An aromatic phenylalanine ring sits among the isoleucines of a helix in the target, a tRNA intron endonuclease catalytic domain-containing protein from Sulfolobaceae. The binder is a nanobody, numbered sequentially along its chain rather than by an antibody scheme. All structures and binding effects here are computed predictions, and experiments might show otherwise.

Target sequence: MAENNDIDKFIVINDLKQRGKKGRISGKYIYLESGNRKYIIKTINENNKVNIREIEDFVSFSSKIDKESVIAIVDKYGDVSYYFLSEIKLNKKGE

Starting binder: EVQLVESGGGLVQAGGSLRLSCVASGINISTRILAWYRQPPGNERDWVATIIGEITGYADSVKGRFTVSRDNAKNTLYLQMNSLEPEDTATYYCWDRRDDIWGQGTLVTVSS

This is the structural model for those sequences.
């Protein structure tokens, strides 16, 4: 169902509110500022298959806007698990 | 065991108002994430509104015109539809997200 992702965004907004955080839905994603850091959150329904290209597009987009990438997985009970996607950067020595 | 039964649909003039009801049995709606969907003729089901605890959410196309609410004592979900447009013509369904349960739907026809 094409609109289930919109409902899950409101579930995440509610979960963030209960954690004392104020998220803002804009388009496909949720934006959050917390602790002088800026996050962009992609919401995934636990029962949906995730196309790896969707994750790649999300990471690419988040990198362009200099925000930390977060995946929020929502189960059928409305419980939310958050996963931070870090970009691993290895500094070359003696470049 | 879980049933959702929609009612309140009908024929209404553009600009009019209508209130839909969804009576639940087999669950306590106060503990559920519930939503309204609609299926326009010849089209797929579209999300309309949801209620999660005290938070409500709406599709952009209905924001400001529709209000979702519930009465826990009557175990009933409501959709108040104001300023109806012909584009609101659809079969309206209520949905329990946890168990993926749908009602049978109630038809709303908005004439110009």
């Amino acid at each position: 169902m094409a609109e289930n992702n919109d409902i899950d965004k409101f579930i995440v907004i509610n979960d963030l509110k209960q954690r004392g955080k104020k998220g803002r839905i804009s388009g496909k994603y949720i934006y959050l500022e917390s602790g002088n850091r800026k996050y962009i959150i992609k919401t995934i329904n636990e029962n949906n298959k995730v196309n790896i290209r969707e994750i790649e597009d999300f990471v690419s987009f988040s990198s362009k806007i200099d925000k930390e990438s977060v995946i929020a997985i929502v189960d059928k009970y409305g419980d939310v698990s958050y996963y931070f996607l870090s970009e691993i950067k290895l500094n070359k020595k003696g470049e | 065991e879980v049933q959702l039964v929609e009612s309140g649909g009908g024929l209404v003039q553009a600009g009019g108002s209508l209130r839909l009801s969804c009576v639940a049995s087999g669950i306590n709606i106060s503990t559920r994430i519930l939503a309204w969907y609609r299926q326009p003729p010849g089209n797929e089901r579209d999300w309309v509104a949801t209620i999660i605890g005290e938070i409500t959410g709406y599709a952009d196309s209905v924001k400001g015109r529709f209000t979702v609410s519930r009465d826990n004592a009557k175990n009933t979900l409501y959709l108040q539809m104001n300023s109806l447009e012909p584009e609101d013509t659809a079969t309206y369904y209520c949905w329990d997200r946890r168990d993926d349960i749908w009602g049978q739907g109630t038809l709303v026809t908005v004439s110009s």

Initially, binder Ile33, Trp47, Thr50, Ile52 and Trp95 cover a hydrophobic patch formed by target Ile7, Phe10 and Ile11, while binder Arg97 and Arg98 reach the target loop containing Lys76 and Tyr77. All mutations are in the binder.

## Mutant 1

With Ile52Arg + Arg97Tyr, predicted affinity is lower than that of the starting design. In CDR2, Arg52 abandons target Phe10, Ile11 and Asn14 for a salt bridge with Asp79 and backbone hydrogen bonds nearby. In CDR3, Tyr97 trades a salt bridge with target Asp8 for hydrogen bonds to Asp8 and Asn45. The new polar contacts may not repay the lost packing.

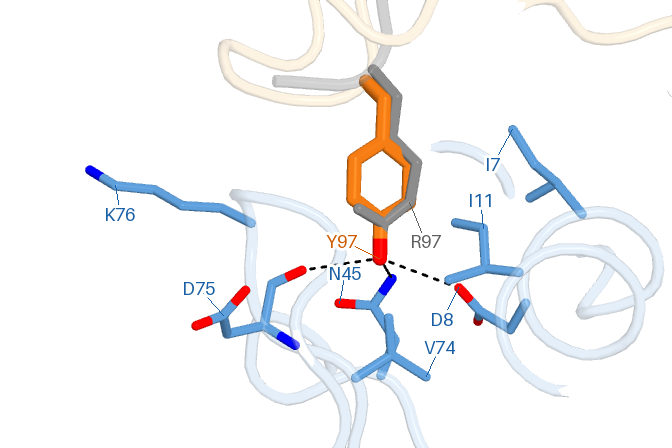
Arg97Tyr near target Asp8, Asn45 and Lys76, with the old side chain gray, the new one orange and target residues blue. Here and below, any dashes link polar atoms that lie close in one sampled model; only those that persist from model to model count as bonds in the text.

## Mutant 2

Carrying Tyr58Ile + Arg97Lys, the binder is about unchanged in predicted binding, and the starting design stays. CDR2 position 58 only grazes target Phe10 with either side chain. Lys97 still rests on target Ile11 and Lys76 but lacks arginine's salt bridge and backbone hydrogen bonds, suggesting that these are dispensable in this setting.

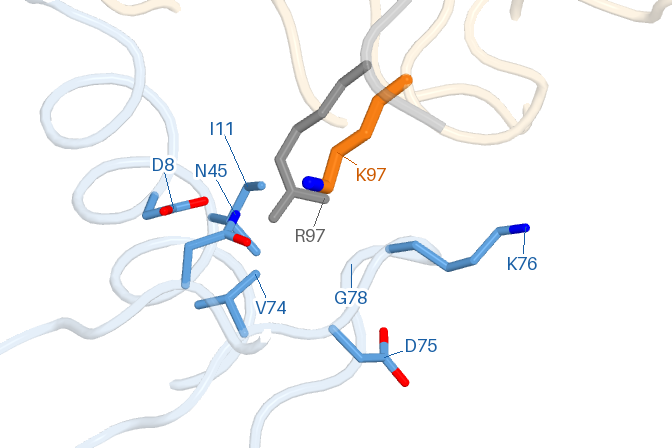
Arg97Lys beside target Asp8, Ile11 and Lys76.

## Mutant 3

Given Ile52Val, predicted binding rises, making this the best design so far. Valine meets the same target residues as isoleucine: Phe10, Ile11 and Asn14. The contacts do not explain the gain, though a shorter branched side chain may fit more easily against the helix.

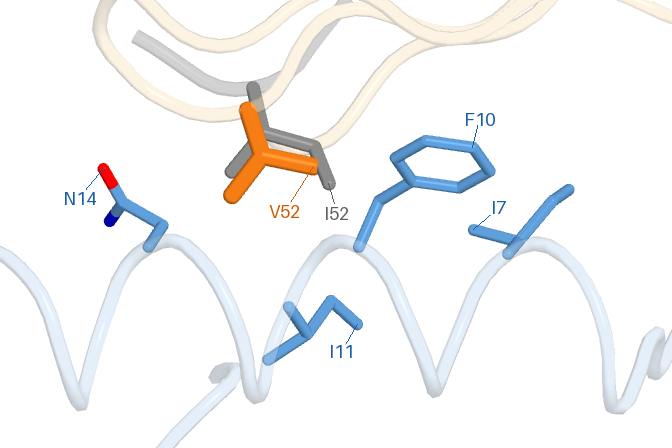
Ile52Val facing target Phe10, Ile11 and Asn14.

## Mutant 4

The Ile33Leu + Arg97Lys mutant is predicted to bind far more loosely than the best design so far. In CDR1, Leu33 adds target Ile7 to its contact with Ile11, but binder Thr50 loses Ile7 and Val52 loses Ile11. Lys97 again lacks arginine's polar contacts. Since lysine was tolerated earlier, leucine may be disturbing its neighbors, although it is not tested alone.

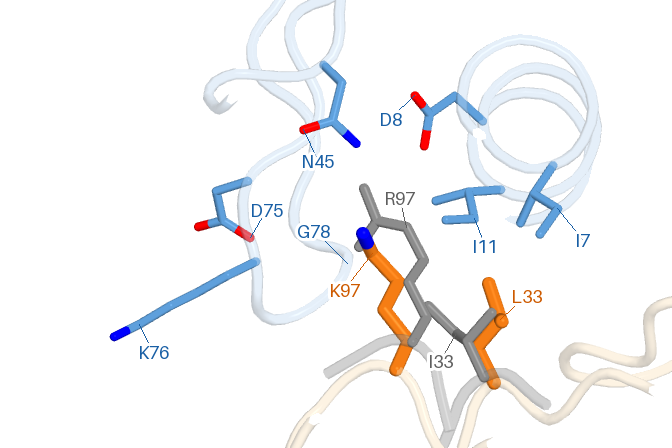
Ile33Leu + Arg97Lys near target Ile7, Ile11 and Lys76.

## Mutant 5

Ile33Leu + Arg97Tyr brings a decrease in computed binding. Tyr97 gives up the salt bridge to target Asp8 but hydrogen-bonds to Asn45 and the Asp75 backbone. Leu33 again reaches target Ile7, and binder Val52 again loses Ile11, while framework Tyr37 loses Ile7. The recurrence suggests that leucine's shape suits this patch poorly.

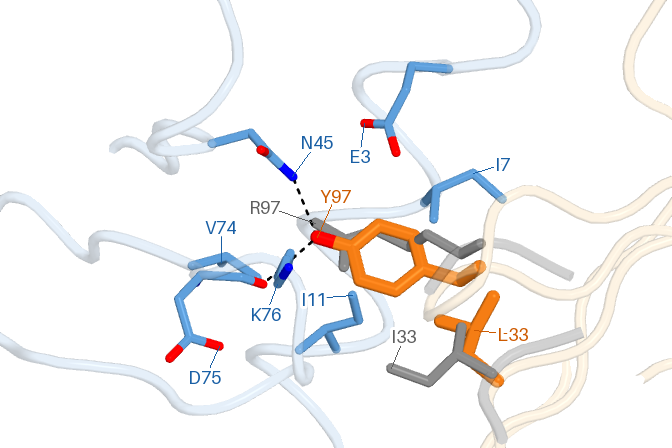
Ile33Leu + Arg97Tyr near target Ile7, Ile11 and Asn45.

## Mutant 6

With Ile55Val + Arg97Tyr, the binder is expected to engage the target more readily, and both mutations join Val52 in the best design so far. Val55 in CDR2 keeps the contacts with target Phe10, Ile13 and Asn14. Tyr97 loses the Asp8 salt bridge but lies against target Ile11 and Lys76, hydrogen-bonding to Asn45 and the Asp75 backbone. Neither mutation can be credited alone, though tyrosine's earlier setbacks may reflect its partner mutations.

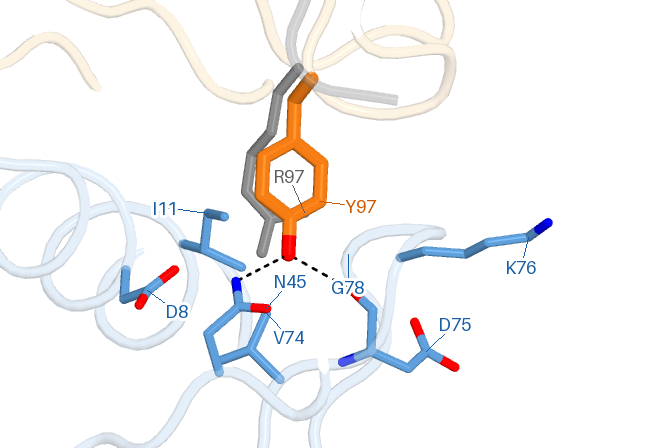
Arg97Tyr among target Ile11, Asn45, Asp75 and Lys76.

## Mutant 7

For Val52Asp + Tyr97Gln, predicted affinity is far lower than that of the best design so far, and no reliable binding mode emerges. Aspartate would put a charge against target Phe10 and Ile11, while glutamine removes the ring that lay on Ile11 and Lys76. Either could be responsible.

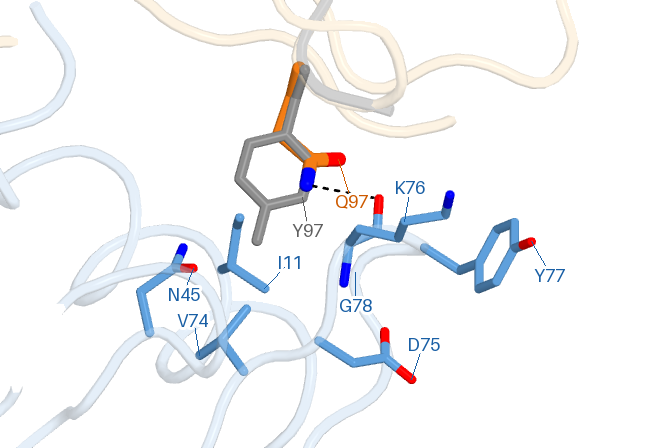
Tyr97Gln with target Ile11, Asn45 and Lys76.

## Mutant 8

Carrying Thr50Trp + Val52Trp, the binder is severely impaired in predicted binding and cannot be placed with confidence. Both original CDR2 side chains are small and sit against target Phe10. The indole rings probably need more room than this surface allows.

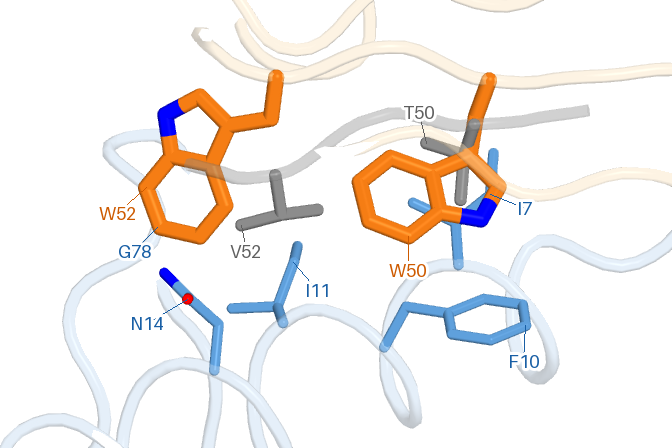
Thr50Trp + Val52Trp with target Ile7, Phe10 and Ile11.

## Mutant 9

Given Glu54Ala + Tyr97Phe, modelled binding drops. CDR2 Glu54 forms a salt bridge with target Lys17, which alanine only brushes. Phe97 retains the packing on target Ile11 and Lys76 but has no hydroxyl, and the hydrogen bonds to Asn45 and Asp75 disappear. Both losses may contribute.

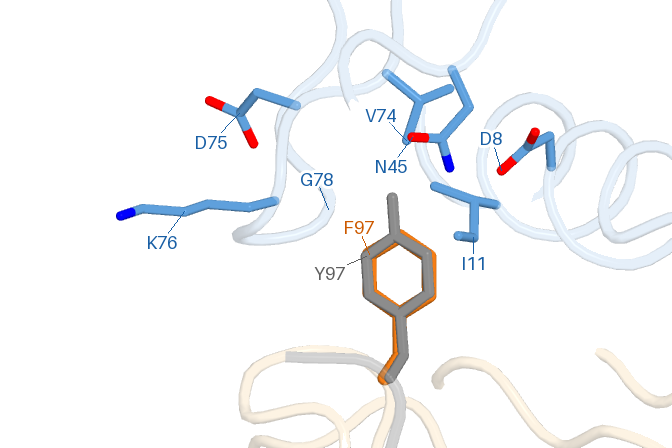
Tyr97Phe beside target Ile11, Asn45, Asp75 and Lys76.

## Mutant 10

The Thr56Val + Gly57Thr mutant is predicted to bind much more loosely, with no dependable arrangement on the target. Both CDR2 positions originally make only marginal contact with target Phe10, so lost contacts explain little. Glycine may permit a backbone shape or close approach that threonine cannot.

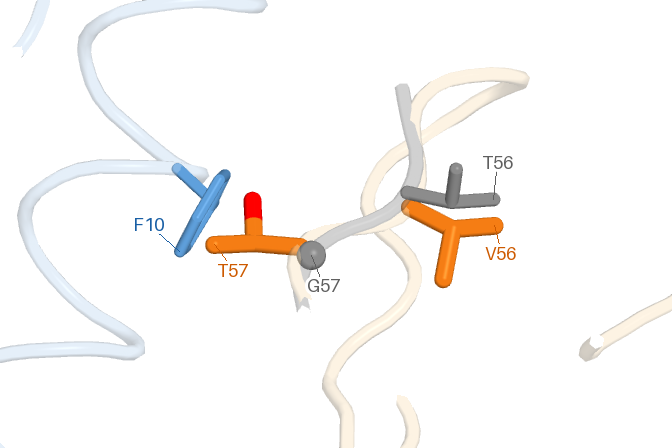
Thr56Val + Gly57Thr near target Phe10, with the mutant overlaid on the earlier design's pose.

## Mutant 11

Gly53Asn produces essentially no change in computed binding and is not kept. Glycine at this CDR2 position scarcely reaches target Asn14, whereas asparagine hydrogen-bonds to it. Such a bond may do little more than replace one with water.

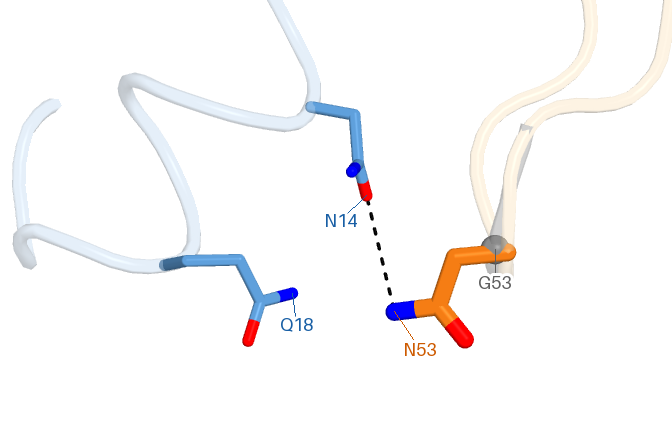
Gly53Asn near target Asn14 and Gln18.

## Mutant 12

With Val52Tyr + Val55Phe, the binder is expected to engage the target far less readily, and its placement is uncertain. The valines lie against target Phe10 and Asn14, with Ile11 and Ile13 on either side. Aromatic replacements plausibly crowd the helix, echoing the tryptophan mutant.

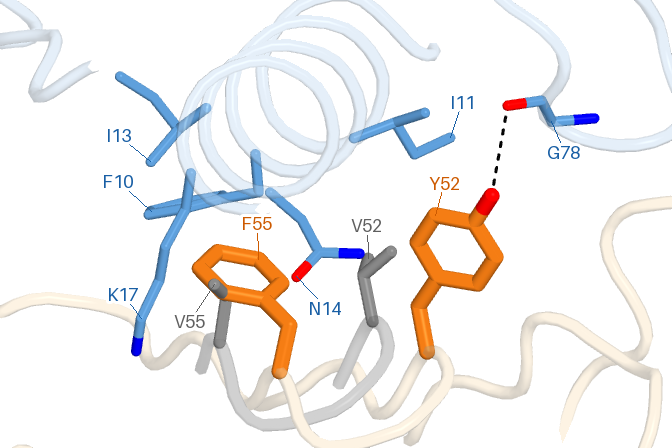
Val52Tyr + Val55Phe with target Phe10, Ile11, Ile13 and Asn14.

## Mutant 13

For Tyr97Ile, predicted affinity is much lower than that of the best design so far. Isoleucine touches only target Asn4, losing the packing on Ile11 and Lys76 and the hydrogen bonds to Asn45 and Asp75. This isolated mutation suggests that position 97 needs reach, and that hydrophobicity alone is insufficient.

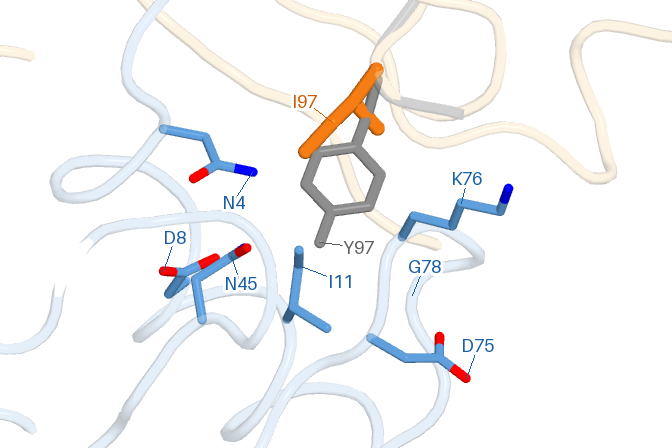
Tyr97Ile with target Asn4, Ile11, Asn45 and Lys76.

## Mutant 14

Carrying Gly57Gln alone, the binder is greatly impaired in predicted binding, and no convincing complex results. Because glycine hardly contacts target Phe10, its value probably lies in backbone freedom or the absence of a side chain. This substitution shows that changing Gly57 can suffice for a large predicted loss.

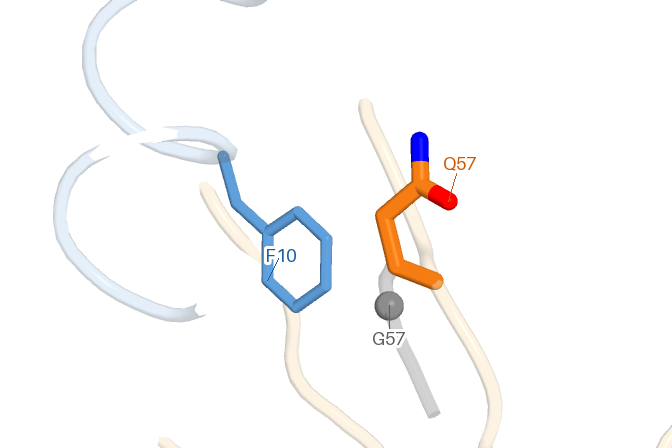
Gly57Gln near target Phe10.

## Mutant 15

Given Tyr97Phe + Arg98Lys, predicted binding falls. Lys98 in CDR3 lies against target Tyr77 just as arginine does. Phe97 keeps only target Ile11, losing Lys76 and the hydrogen bonds. Both Phe97 mutants thus fare worse, pointing to a role for the hydroxyl, although neither isolates it.

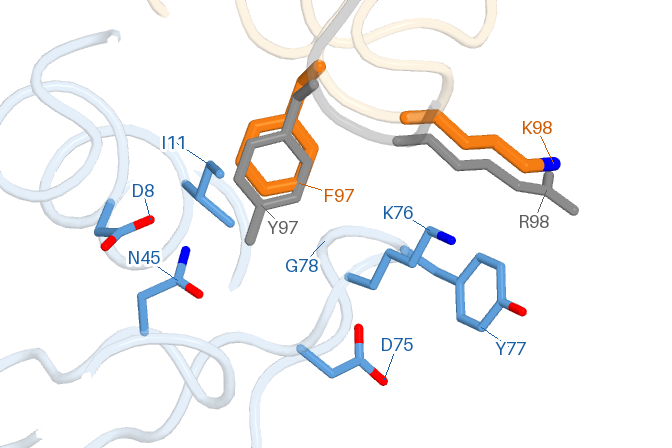
Tyr97Phe + Arg98Lys near target Ile11, Asn45, Lys76 and Tyr77.

## Mutant 16

The Ile33Phe + Thr50Ser mutant is predicted to be a far looser binder and has no well-defined pose. Phenylalanine adds bulk where Ile33 meets target Ile11, while serine removes a methyl group where Thr50 meets target Phe10. Crowding, lost packing or both could account for this.

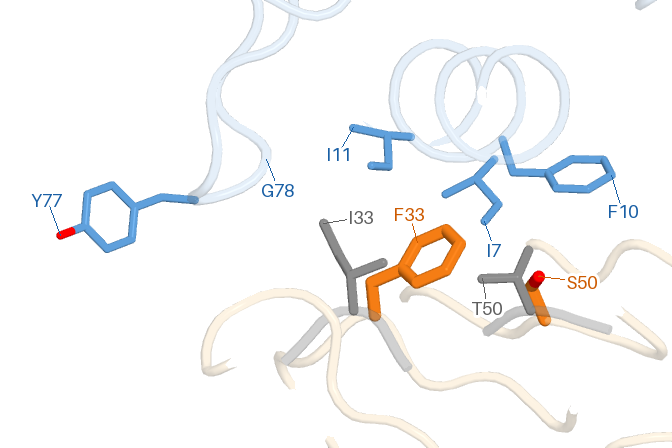
Ile33Phe + Thr50Ser with target Ile7, Phe10 and Ile11.

## Mutant 17

Val55Thr + Gly57Lys causes a large decrease in computed binding, leaving no trustworthy model of the complex. Threonine introduces a hydroxyl where valine touches target Phe10 and Ile13. Given the earlier Gly57 results, however, lysine could explain the loss by itself.

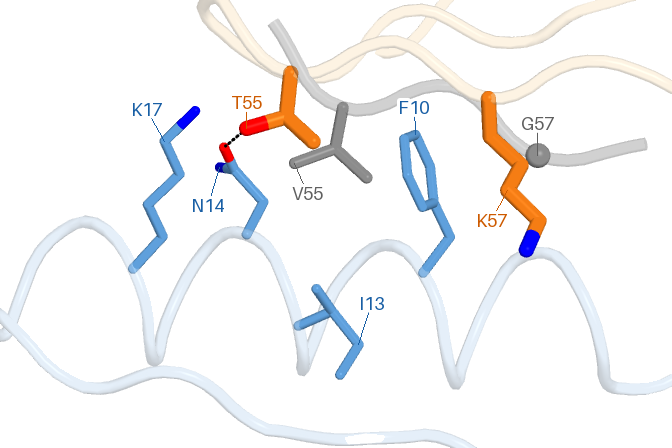
Val55Thr + Gly57Lys with target Phe10, Ile13 and Asn14.

## Mutant 18

With Ile33Arg + Glu54Thr, the binder is expected to engage the target much less readily. Arg33 still touches target Ile11 and extends to hydrogen-bond with the Tyr77 and Gly78 backbone. Thr54 reduces the salt bridge with target Lys17 to a hydrogen bond. A charge beside the hydrophobic patch and the lost ion pair may both be costly.

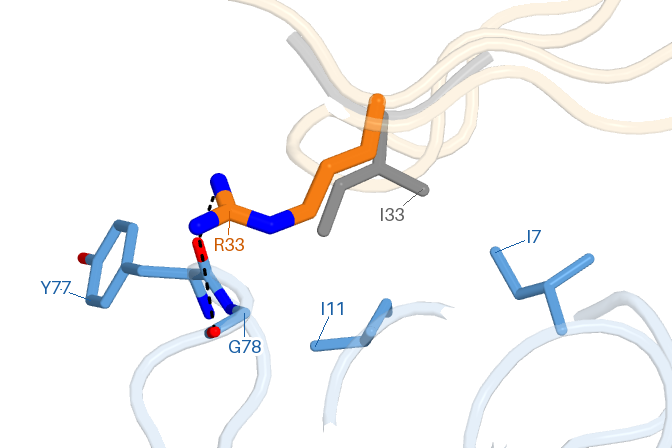
Ile33Arg near target Ile11, Tyr77 and Gly78.

## What the target favors

The best design overall is mutant 6, which carries Ile52Val + Ile55Val + Arg97Tyr. It is predicted to bind far better than the starting design, with moderate confidence in the modelled interface.

Final binder: EVQLVESGGGLVQAGGSLRLSCVASGINISTRILAWYRQPPGNERDWVATIVGEVTGYADSVKGRFTVSRDNAKNTLYLQMNSLEPEDTATYYCWDYRDDIWGQGTLVTVSS

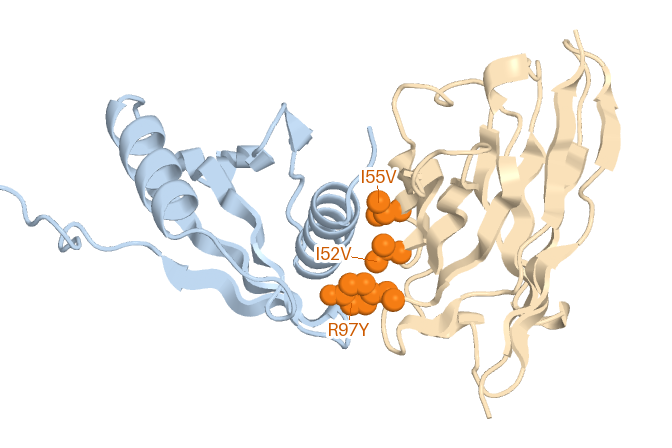
The final complex, with the target pale blue, the binder pale orange and side chains that differ from the start as orange spheres.

The predictions favor compact, branched side chains against the target helix: binder Ile33 on Ile11, Thr50 on Phe10, and Val52 and Val55 around Phe10 and Asn14. Binder Tyr37, Trp47 and Trp95 cover target Ile7, and Arg98 rests on Tyr77, though none is tested individually. Position 97 does best in the final setting with tyrosine, which spans target Ile11 and Lys76 and hydrogen-bonds to Asn45 and the Asp75 backbone. An acidic residue at binder position 54, facing target Lys17, appears worth keeping.

The predictions argue against replacing binder Gly57 or putting a short hydrophobic side chain at 97. They also disfavor aromatic or charged residues at 33 and 52, and leucine at 33, although that evidence comes from paired mutations. Added hydrogen bonds bring no assured benefit, especially when they come at the expense of packing on the helix.